Student: The target is a bacterial antibiotic biosynthesis monooxygenase: MGATDPVVVLAHWHTTDDALDTVLAQIAALRPQSLAEPGCLDYQAFQSVLDPTHLVLVEHYRDAAALDEHLASPHYQELVMGRVRPLLTDRQVELLAPAPTS

The starting nanobody, numbered sequentially along its chain, is: EVQLVESGGGVVQPGRSLRLSCAASGFTSGFQISHWVRQAPGKGLEWIGNILLAGSTFYNPSLKSLVTISRDDSTNTLYLQMNSLRAEDTAIYYCAKTDDFFPTTSGKGYFDYWGKGTLVTVSS

A model of the two together, with the target as the first chain:
């Protein structure tokens, strides 16, 4: 992956019935703050039809530096690290690159 | 096959510096965040720090003045520079990879890939 290539983050968050509403509230706060970042091109959240406590975030960043800036941001540190992560039972993160243009 | 191989350990006098290396191979897809972790004799695992996709680094606050993490993407090599070494820095040093950008615990189960470690002994 080149340093200037766009980066897509596919994050799987698993939580519990009791914590779900709290996690959804943090996502609602995260999205506008993430979209306000110059390098965040898109920030979407989805809920699994078969398991409502399984959430998927699809995030688009202009490049790897933009993702690093997102991870260093106050809203990521406060909301994701401080509030969401303690409520997750599991998580997986995949970082994808767009298919090469030909 | 995925491999992480640490090197550069050994016996060093207090106050000296040491650079550890971690050679990575066999990674074919996906992203993994690179971390350094250590385990002193009889102690639990201690997270040292990481390096993110664009090279941003984060450190355990208790160690941040003593260590620097860097990498060479052309050789898939991760480095840990340690300065002003003390006897308490004696430990097995591991490189590790996971999709967790900021682990909240130092348990081995949070990391997907581990090296075998390299021993650093700080002794006069």
């Amino acid at each position: 992956m080149g340093a200037t290539d766009p980066v897509v983050v596919l994050a799987h968050w698993h939580t519990t019935d009791d914590a779900l509403d709290t996690v959804l509230a943090q996502i609602a706060a995260l999205r506008p703050q993430s979209l306000a970042e110059p390098g965040c091109l898109d920030y979407q959240a989805f809920q699994s039809v078969l398991d409502p406590t399984h959430l998927v975030l699809v995030e688009h960043y202009r490049d790897a530096a933009a993702l690093d800036e997102h991870l260093a941001s106050p809203h990521y540190q406060e909301l994701v690290m401080g509030r969401v992560r303690p409520l997750l039972t599991d998580r997986q993160v995949e970082l994808l690159a767009p298919a090469p243009t030909s | 096959e995925v491999q992480l191989v640490e090197s550069g350990g050994g016996v060093v006098q207090p106050g000296r510096s040491l650079r550890l290396s971690c050679a990575a191979s066999g990674f074919t897809s996906g992203f993994q965040i690179s971390h350094w972790v250590r385990q002193a004799p009889g102690k639990g695992l201690e997270w040292i720090g990481n390096i993110l996709l664009a090279g941003s680094t984060f450190y355990n606050p208790s160690l941040k003045s003593l260590v620097t993490i860097s990498r060479d993407d052309s050789t898939n090599t991760l480095y840990l520079q340690m300065n002003s070494l003390r006897a308490e820095d004696t430990a097995i040093y591991y490189c590790a990879k996971t999709d967790d950008f900021f682990p909240t615990t130092s348990g081995k189960g949070y990391f997907d890939y581990w090296g075998k470690g390299t021993l650093v002994t700080v002794s006069s």

Tutor: All structures and binding outcomes here are computed predictions, not experimental measurements.

Student: In the binder's CDR3, F101 touches target L71, V93 and L95, and F102 touches target L71, Y76 and M81. Does F101H/F102Y improve binding?

Tutor: No, predicted binding is far worse, with no reliable pose. Both rings become more polar, which may suit this hydrophobic patch poorly. The starting design remains the template, the best so far, on which the next variant is built.

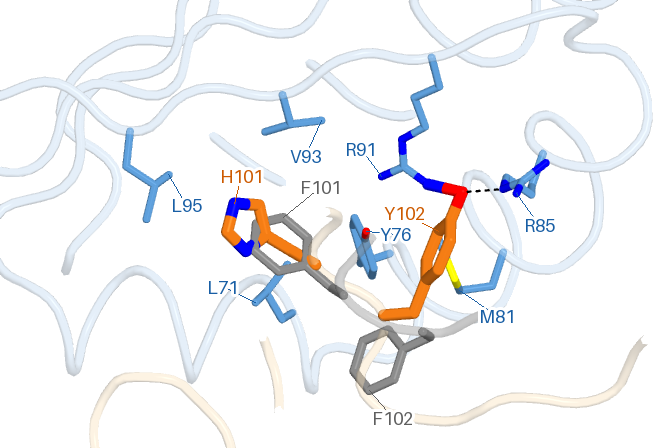
Binder mutations F101H/F102Y, with old side chains gray and new ones orange, beside target residues in blue, including L71, Y76 and V93. Throughout, dashed lines are the polar contacts of just the one model drawn; the text counts only contacts that most of the models share.

Student: In CDR2, L53 lies against target L95, and A54 against target A64, A65 and D68. Both make backbone hydrogen bonds to that aspartate. Is L53K/A54H likely to be harmful?

Tutor: Yes, it is predicted to be very harmful, and the binder has no trustworthy placement. Histidine may be too large so near the target helix, and lysine puts a charge beside a target leucine.

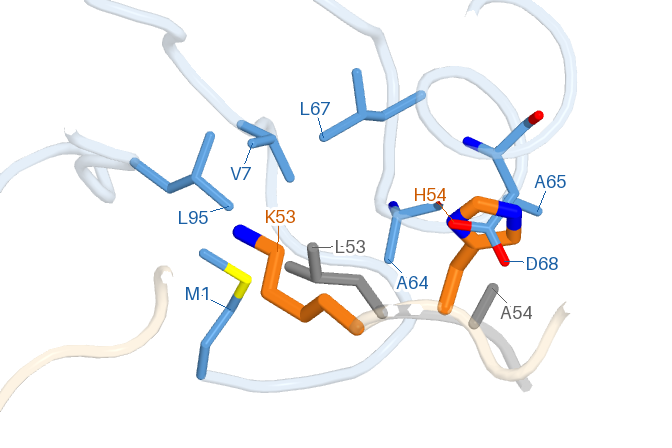
L53K/A54H overlaid on the template's pose, near target A64, D68 and L95.

Student: Which way does affinity move with F101R/F102E, replacing the two rings around target L71?

Tutor: Sharply downward in the prediction, leaving the pose uncertain. Burying charged groups against nonpolar side chains probably costs too much, since they must shed their water.

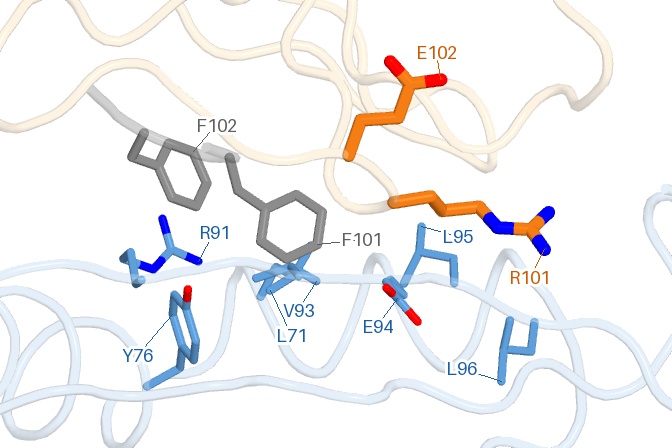
F101R/F102E overlaid on the template's pose, near target L71, Y76 and V93.

Student: Binder L52 rests on target D68 and L71, with binder A54 against the same helix. Does L52G/A54E bind better?

Tutor: No, it is expected to bind far worse, and no clear pose emerges. Glycine removes a packing side chain, while glutamate adds bulk and negative charge near target D68. Either could be responsible.

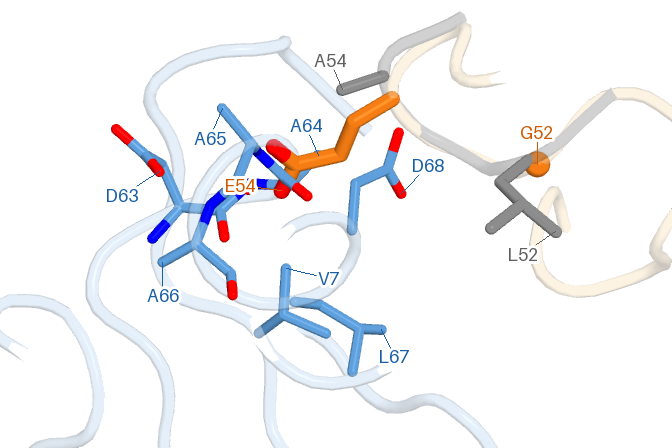
L52G/A54E overlaid on the template's pose, near target A64, A65 and D68.

Student: L52I/T104I changes that same leucine and CDR3's T104, which touches target R85. Is it likely to hurt?

Tutor: Yes, the predicted loss is large, with no dependable pose. Isoleucine branches closer to the backbone than leucine and may fit differently at 52, while position 104 loses a hydroxyl. Their effects can't be separated.

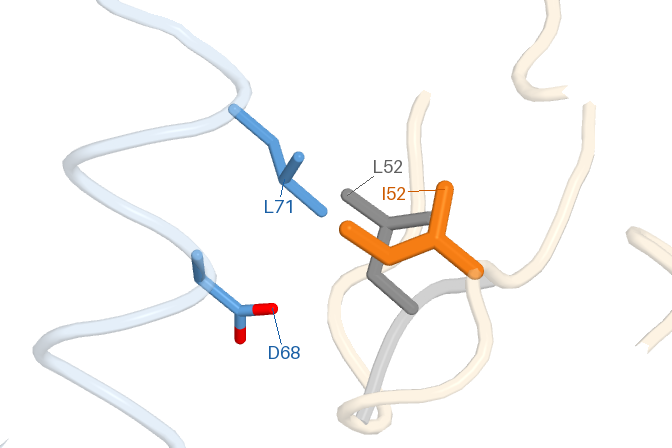
L52I beside target D68 and L71.

Student: Binder S56 hydrogen-bonds to target D68, and binder F101 spans target L71, V93 and L95. Where does S56H/F101R take affinity?

Tutor: Far downward, as modelled, and the placement is unresolved. Histidine may disrupt the hydrogen bonds around the aspartate, and arginine again brings charge to a hydrophobic surface.

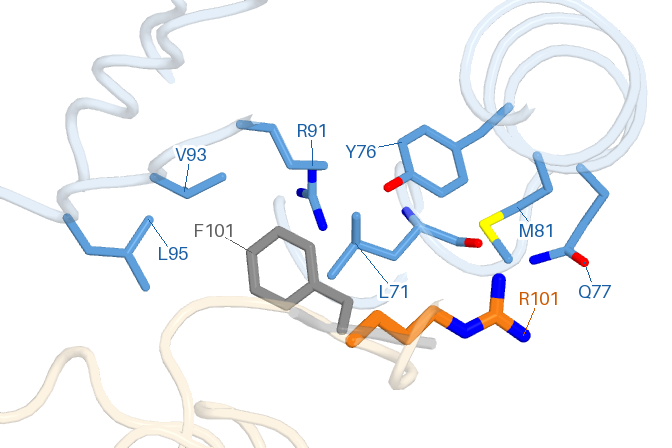
F101R overlaid on the template's pose, near target L71, V93 and L95.

Student: Binder A54 and S56 both hold target D68. Does A54R/S56H strengthen binding?

Tutor: No, computed binding is much weaker, without a credible pose. Arginine near an aspartate sounds attractive, but this CDR2 turn binds largely through its backbone, and bigger side chains may prevent that close approach.

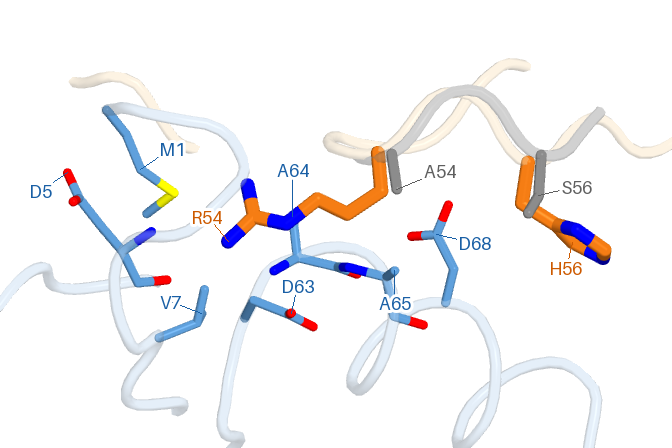
A54R/S56H overlaid on the template's pose, near target A64, A65 and D68.

Student: CDR1's F31 touches target M1, L95 and L96, while binder A54 meets target A64, A65 and D68. Is F31Y/A54H likely to be harmful?

Tutor: Yes, severely so in the prediction, with no pose firm enough to interpret. Crowding at 54 is plausible again, though this pair alone can't tell us what the tyrosine does.

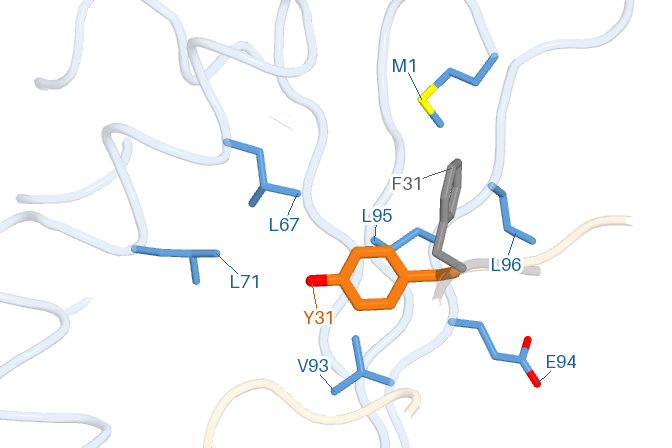
F31Y overlaid on the template's pose, near target M1, L95 and L96.

Student: F31Y/S56T changes that ring by target L95 and the serine bonded to target D68. Which direction does affinity move?

Tutor: Upward, according to the prediction, and this variant becomes the template. Y31 still touches target M1, L95 and L96, and T56 keeps the hydrogen bonds to target D68. Binder D99 loses its packing against target V93, and binder F102 against target L71, so the contacts don't explain the gain. Neither mutation earns sole credit, but A54H now looks like the likelier problem in F31Y/A54H.

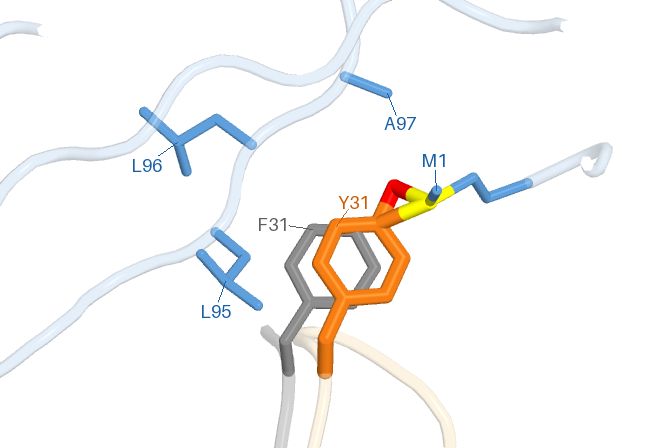
F31Y beside target M1, L95, L96 and A97.

Student: Binder Y31 has those three partners, and F102 now touches target Y76 and M81, with a backbone hydrogen bond to target R85. Does Y31W/F102Y improve binding?

Tutor: No, predicted binding is worse. The pose shifts: W31 keeps only target L95, and Y102 keeps its packing but loses the backbone bond. Binder D100 gains contact with target R85, while binder L52 leaves target L71. The larger rings may be nudging the binder out of position.

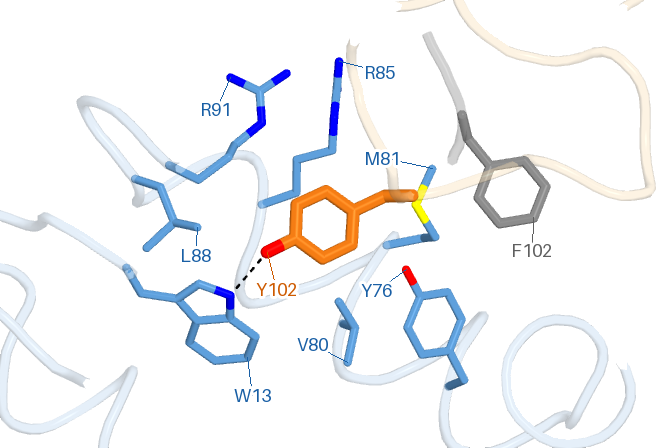
F102Y beside target Y76, M81 and R85.

Student: F101N/F102V replaces the rings covering target L71, V93 and L95 on one side and Y76 and M81 on the other. Is that likely to hurt?

Tutor: Yes, a large loss is predicted, and no convincing pose remains. Asparagine is polar and valine has a short reach, so together they probably cover this hydrophobic surface poorly.

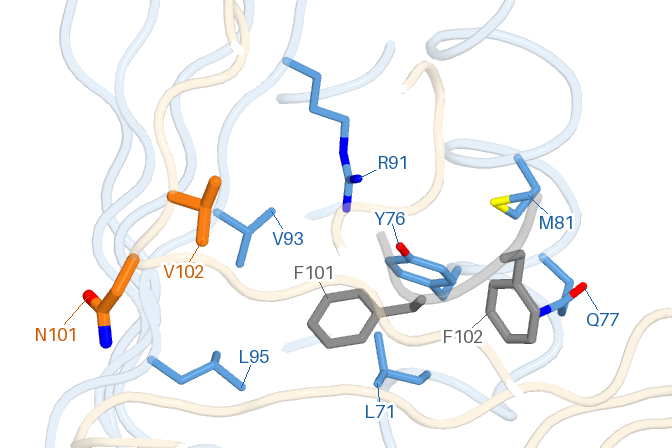
F101N/F102V overlaid on the template's pose, near target L71, Y76, M81 and V93.

Student: Binder L52 sits against target D68 and L71, whereas CDR3's D99 only grazes target V93. Which way does L52Y/D99Y move affinity?

Tutor: Expected affinity falls steeply, and the binder can't be placed reliably. Tyrosine may be too bulky for the leucine's place against the helix, although the new ring at 99 could also interfere.

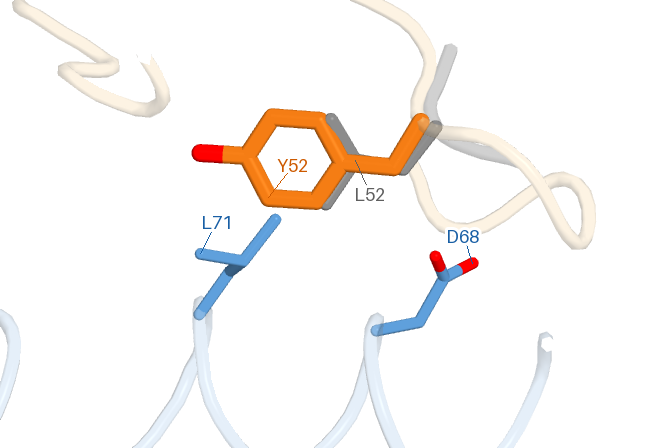
L52Y beside target D68 and L71.

Student: Binder L53 makes a backbone hydrogen bond to target D68, and D99 has that faint contact with target V93. Does L53I/D99I bind better?

Tutor: No, it is modelled as binding worse. I53 keeps the bond and adds contact with target L95, I99 still hardly reaches target V93, and binder Y31 loses target L96. That loss may matter, but the contacts offer no clear explanation.

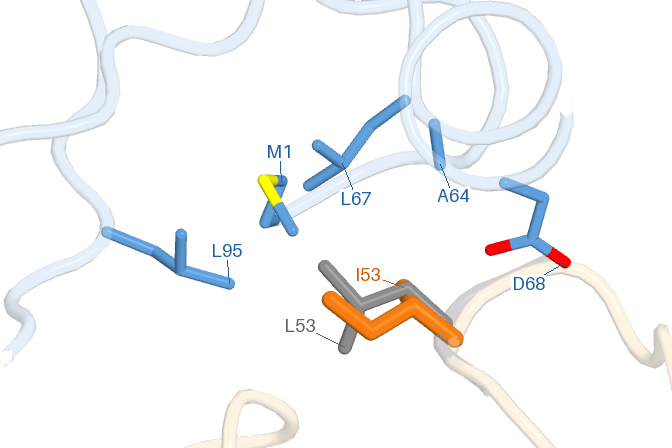
L53I beside target L67, D68 and L95.

Student: Is L52A/A54D likely to be harmful? Those binder residues line the target helix between A64 and L71.

Tutor: Yes, it is predicted to be far worse, with an uncertain pose. Alanine probably can't reach target L71, and the new aspartate may be repelled by target D68, much as with L52G/A54E.

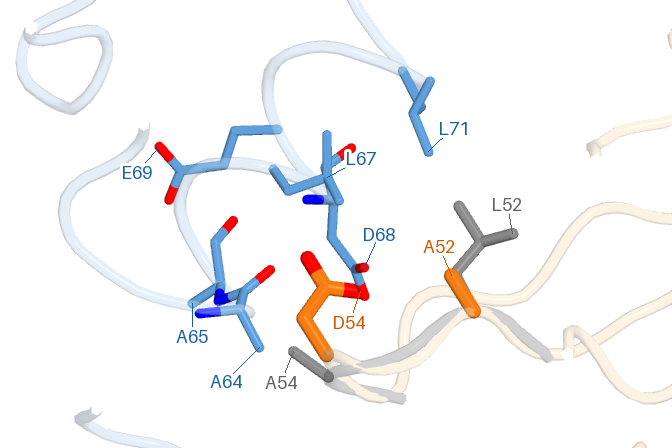
L52A/A54D overlaid on the template's pose, near target A64, D68 and L71.

Student: Binder L53 and A54 both offer their backbone to target D68. Where does affinity go with L53H/A54K?

Tutor: A long way down in the prediction, with no well-defined pose. Acidic, basic and aromatic replacements at 54 all accompany large losses, which suggests a size limit, though each comes with a second mutation.

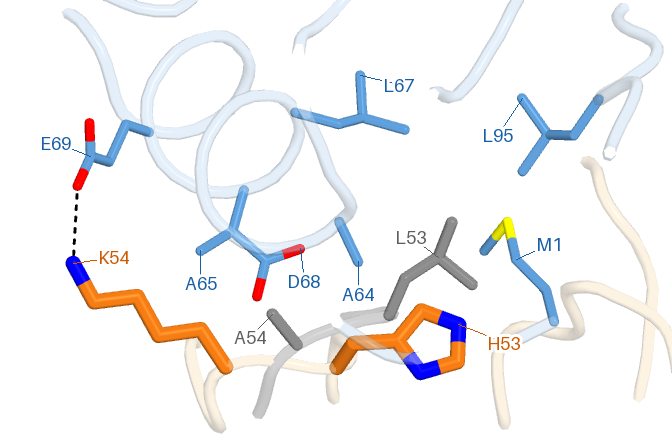
L53H/A54K beside target A64, A65, D68 and L95.

Student: CDR2's F58 touches target A72, and binder F102 lies against target Y76 and M81. Does F58Y/F102V help binding?

Tutor: No, computed binding is weaker. Y58 keeps target A72, but V102 only brushes target M81. The pose shifts and CDR3 finds new contacts, including a salt bridge from D99 to target R91. Meanwhile, binder Y31 loses target M1 and L96, and binder L52 loses target L71. Valine seems too short to fill the ring's place.

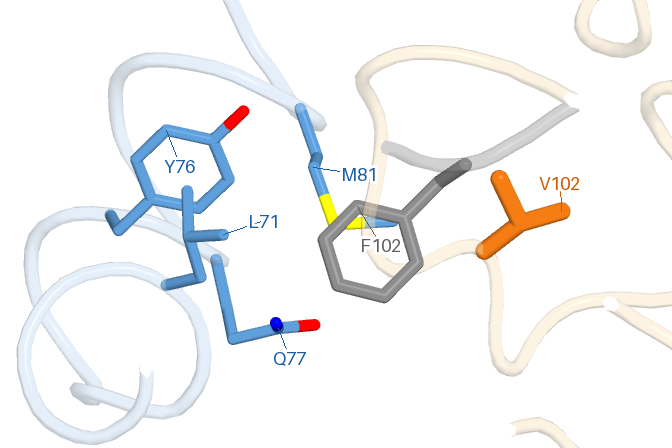
F102V beside target L71, Y76, Q77 and M81.

Student: In CDR3, T98 has no lasting target contact, while F101 touches target L71, V93 and L95. Is T98S/F101P likely to be harmful?

Tutor: No, it is predicted to be strongly beneficial, and this variant becomes the template. S98 still has no steady partner, and P101 touches only target L71. However, binder D100 now packs against target V93, and binder F102 regains target L71.

Proline is nonpolar and restricts the backbone, so it may shape the loop in a way that seats its neighbours better. Serine could contribute too. Either way, position 101 doesn't need an aromatic ring in this setting.

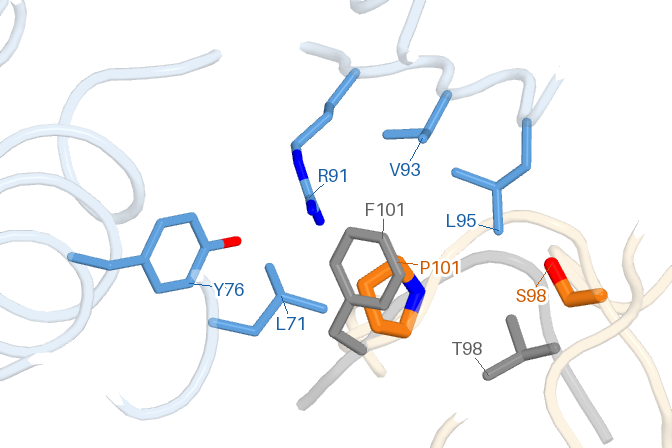
T98S/F101P with target L71, Y76, V93 and L95.

Student: Binder F102 now touches target L71, Y76 and M81, with backbone hydrogen bonds to target R85 and R91. CDR3's K108 makes no consistent contact. Which way does F102P/K108L move affinity?

Tutor: Strongly downward, as predicted. P102 merely skims target Q77, and L108 finds no steady partner. In the shifted pose, binder D100 gains target M81 and a salt bridge to target R85, while binder Y31 trades target M1, L96 and A97 for V93. Proline lacks both the aromatic ring and a backbone NH, which probably explains the lost anchoring at 102.

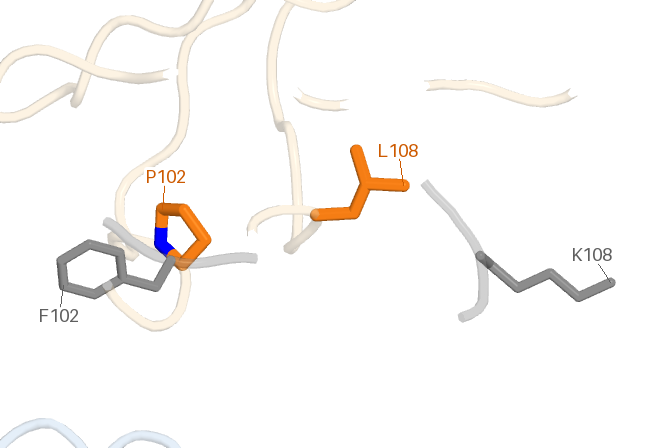
F102P/K108L, with the template binder overlaid on the variant's pose.

Student: Which design is best overall?

Tutor: The one carrying F31Y/S56T/T98S/F101P, which has a confidently modelled interface and far better predicted binding than the start. Its sequence is: EVQLVESGGGVVQPGRSLRLSCAASGFTSGYQISHWVRQAPGKGLEWIGNILLAGTTFYNPSLKSLVTISRDDSTNTLYLQMNSLRAEDTAIYYCAKSDDPFPTTSGKGYFDYWGKGTLVTVSS

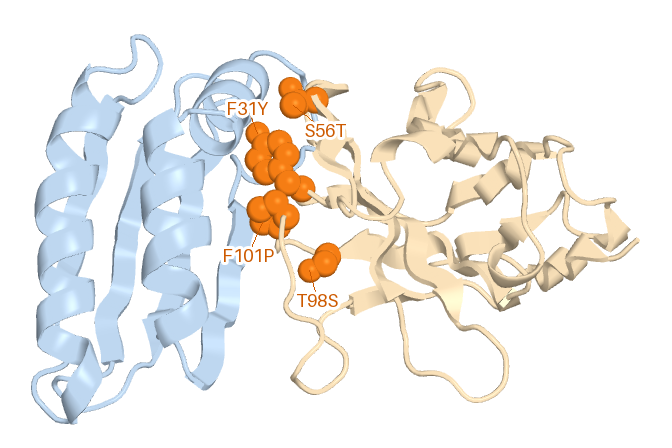
The final complex, with the target pale blue, the binder pale orange and the side chains of F31Y/S56T/T98S/F101P as orange spheres.

Student: What does this target want from a binder?

Tutor: The mutations come in pairs, so preferences at single positions are inferences. In CDR2, the predictions favor a compact turn whose backbone, from 53 through 56, hydrogen-bonds to target D68. That means small A54 and G55 and a small hydroxyl side chain at 56, with leucines kept at 52 and 53 and a ring at 58 against target A72.

In CDR1, they favor a single aromatic ring at 31. In the final design, Y31 touches target M1, V7, L95, L96 and A97 and hydrogen-bonds to the backbone of target P6.

In CDR3, they favor proline at 101, together with serine at 98, and phenylalanine at 102 against target L71, Y76 and M81. Polar contacts surround that patch: binder D99 bonds to the backbone of target L95, binder D100 forms a salt bridge with target R91, and the binder backbone at 102 and 103 holds target R85.

The predictions argue against bulk or charge at 54, reshaping L52, polar or charged side chains at 101, and replacing F102, even with tyrosine.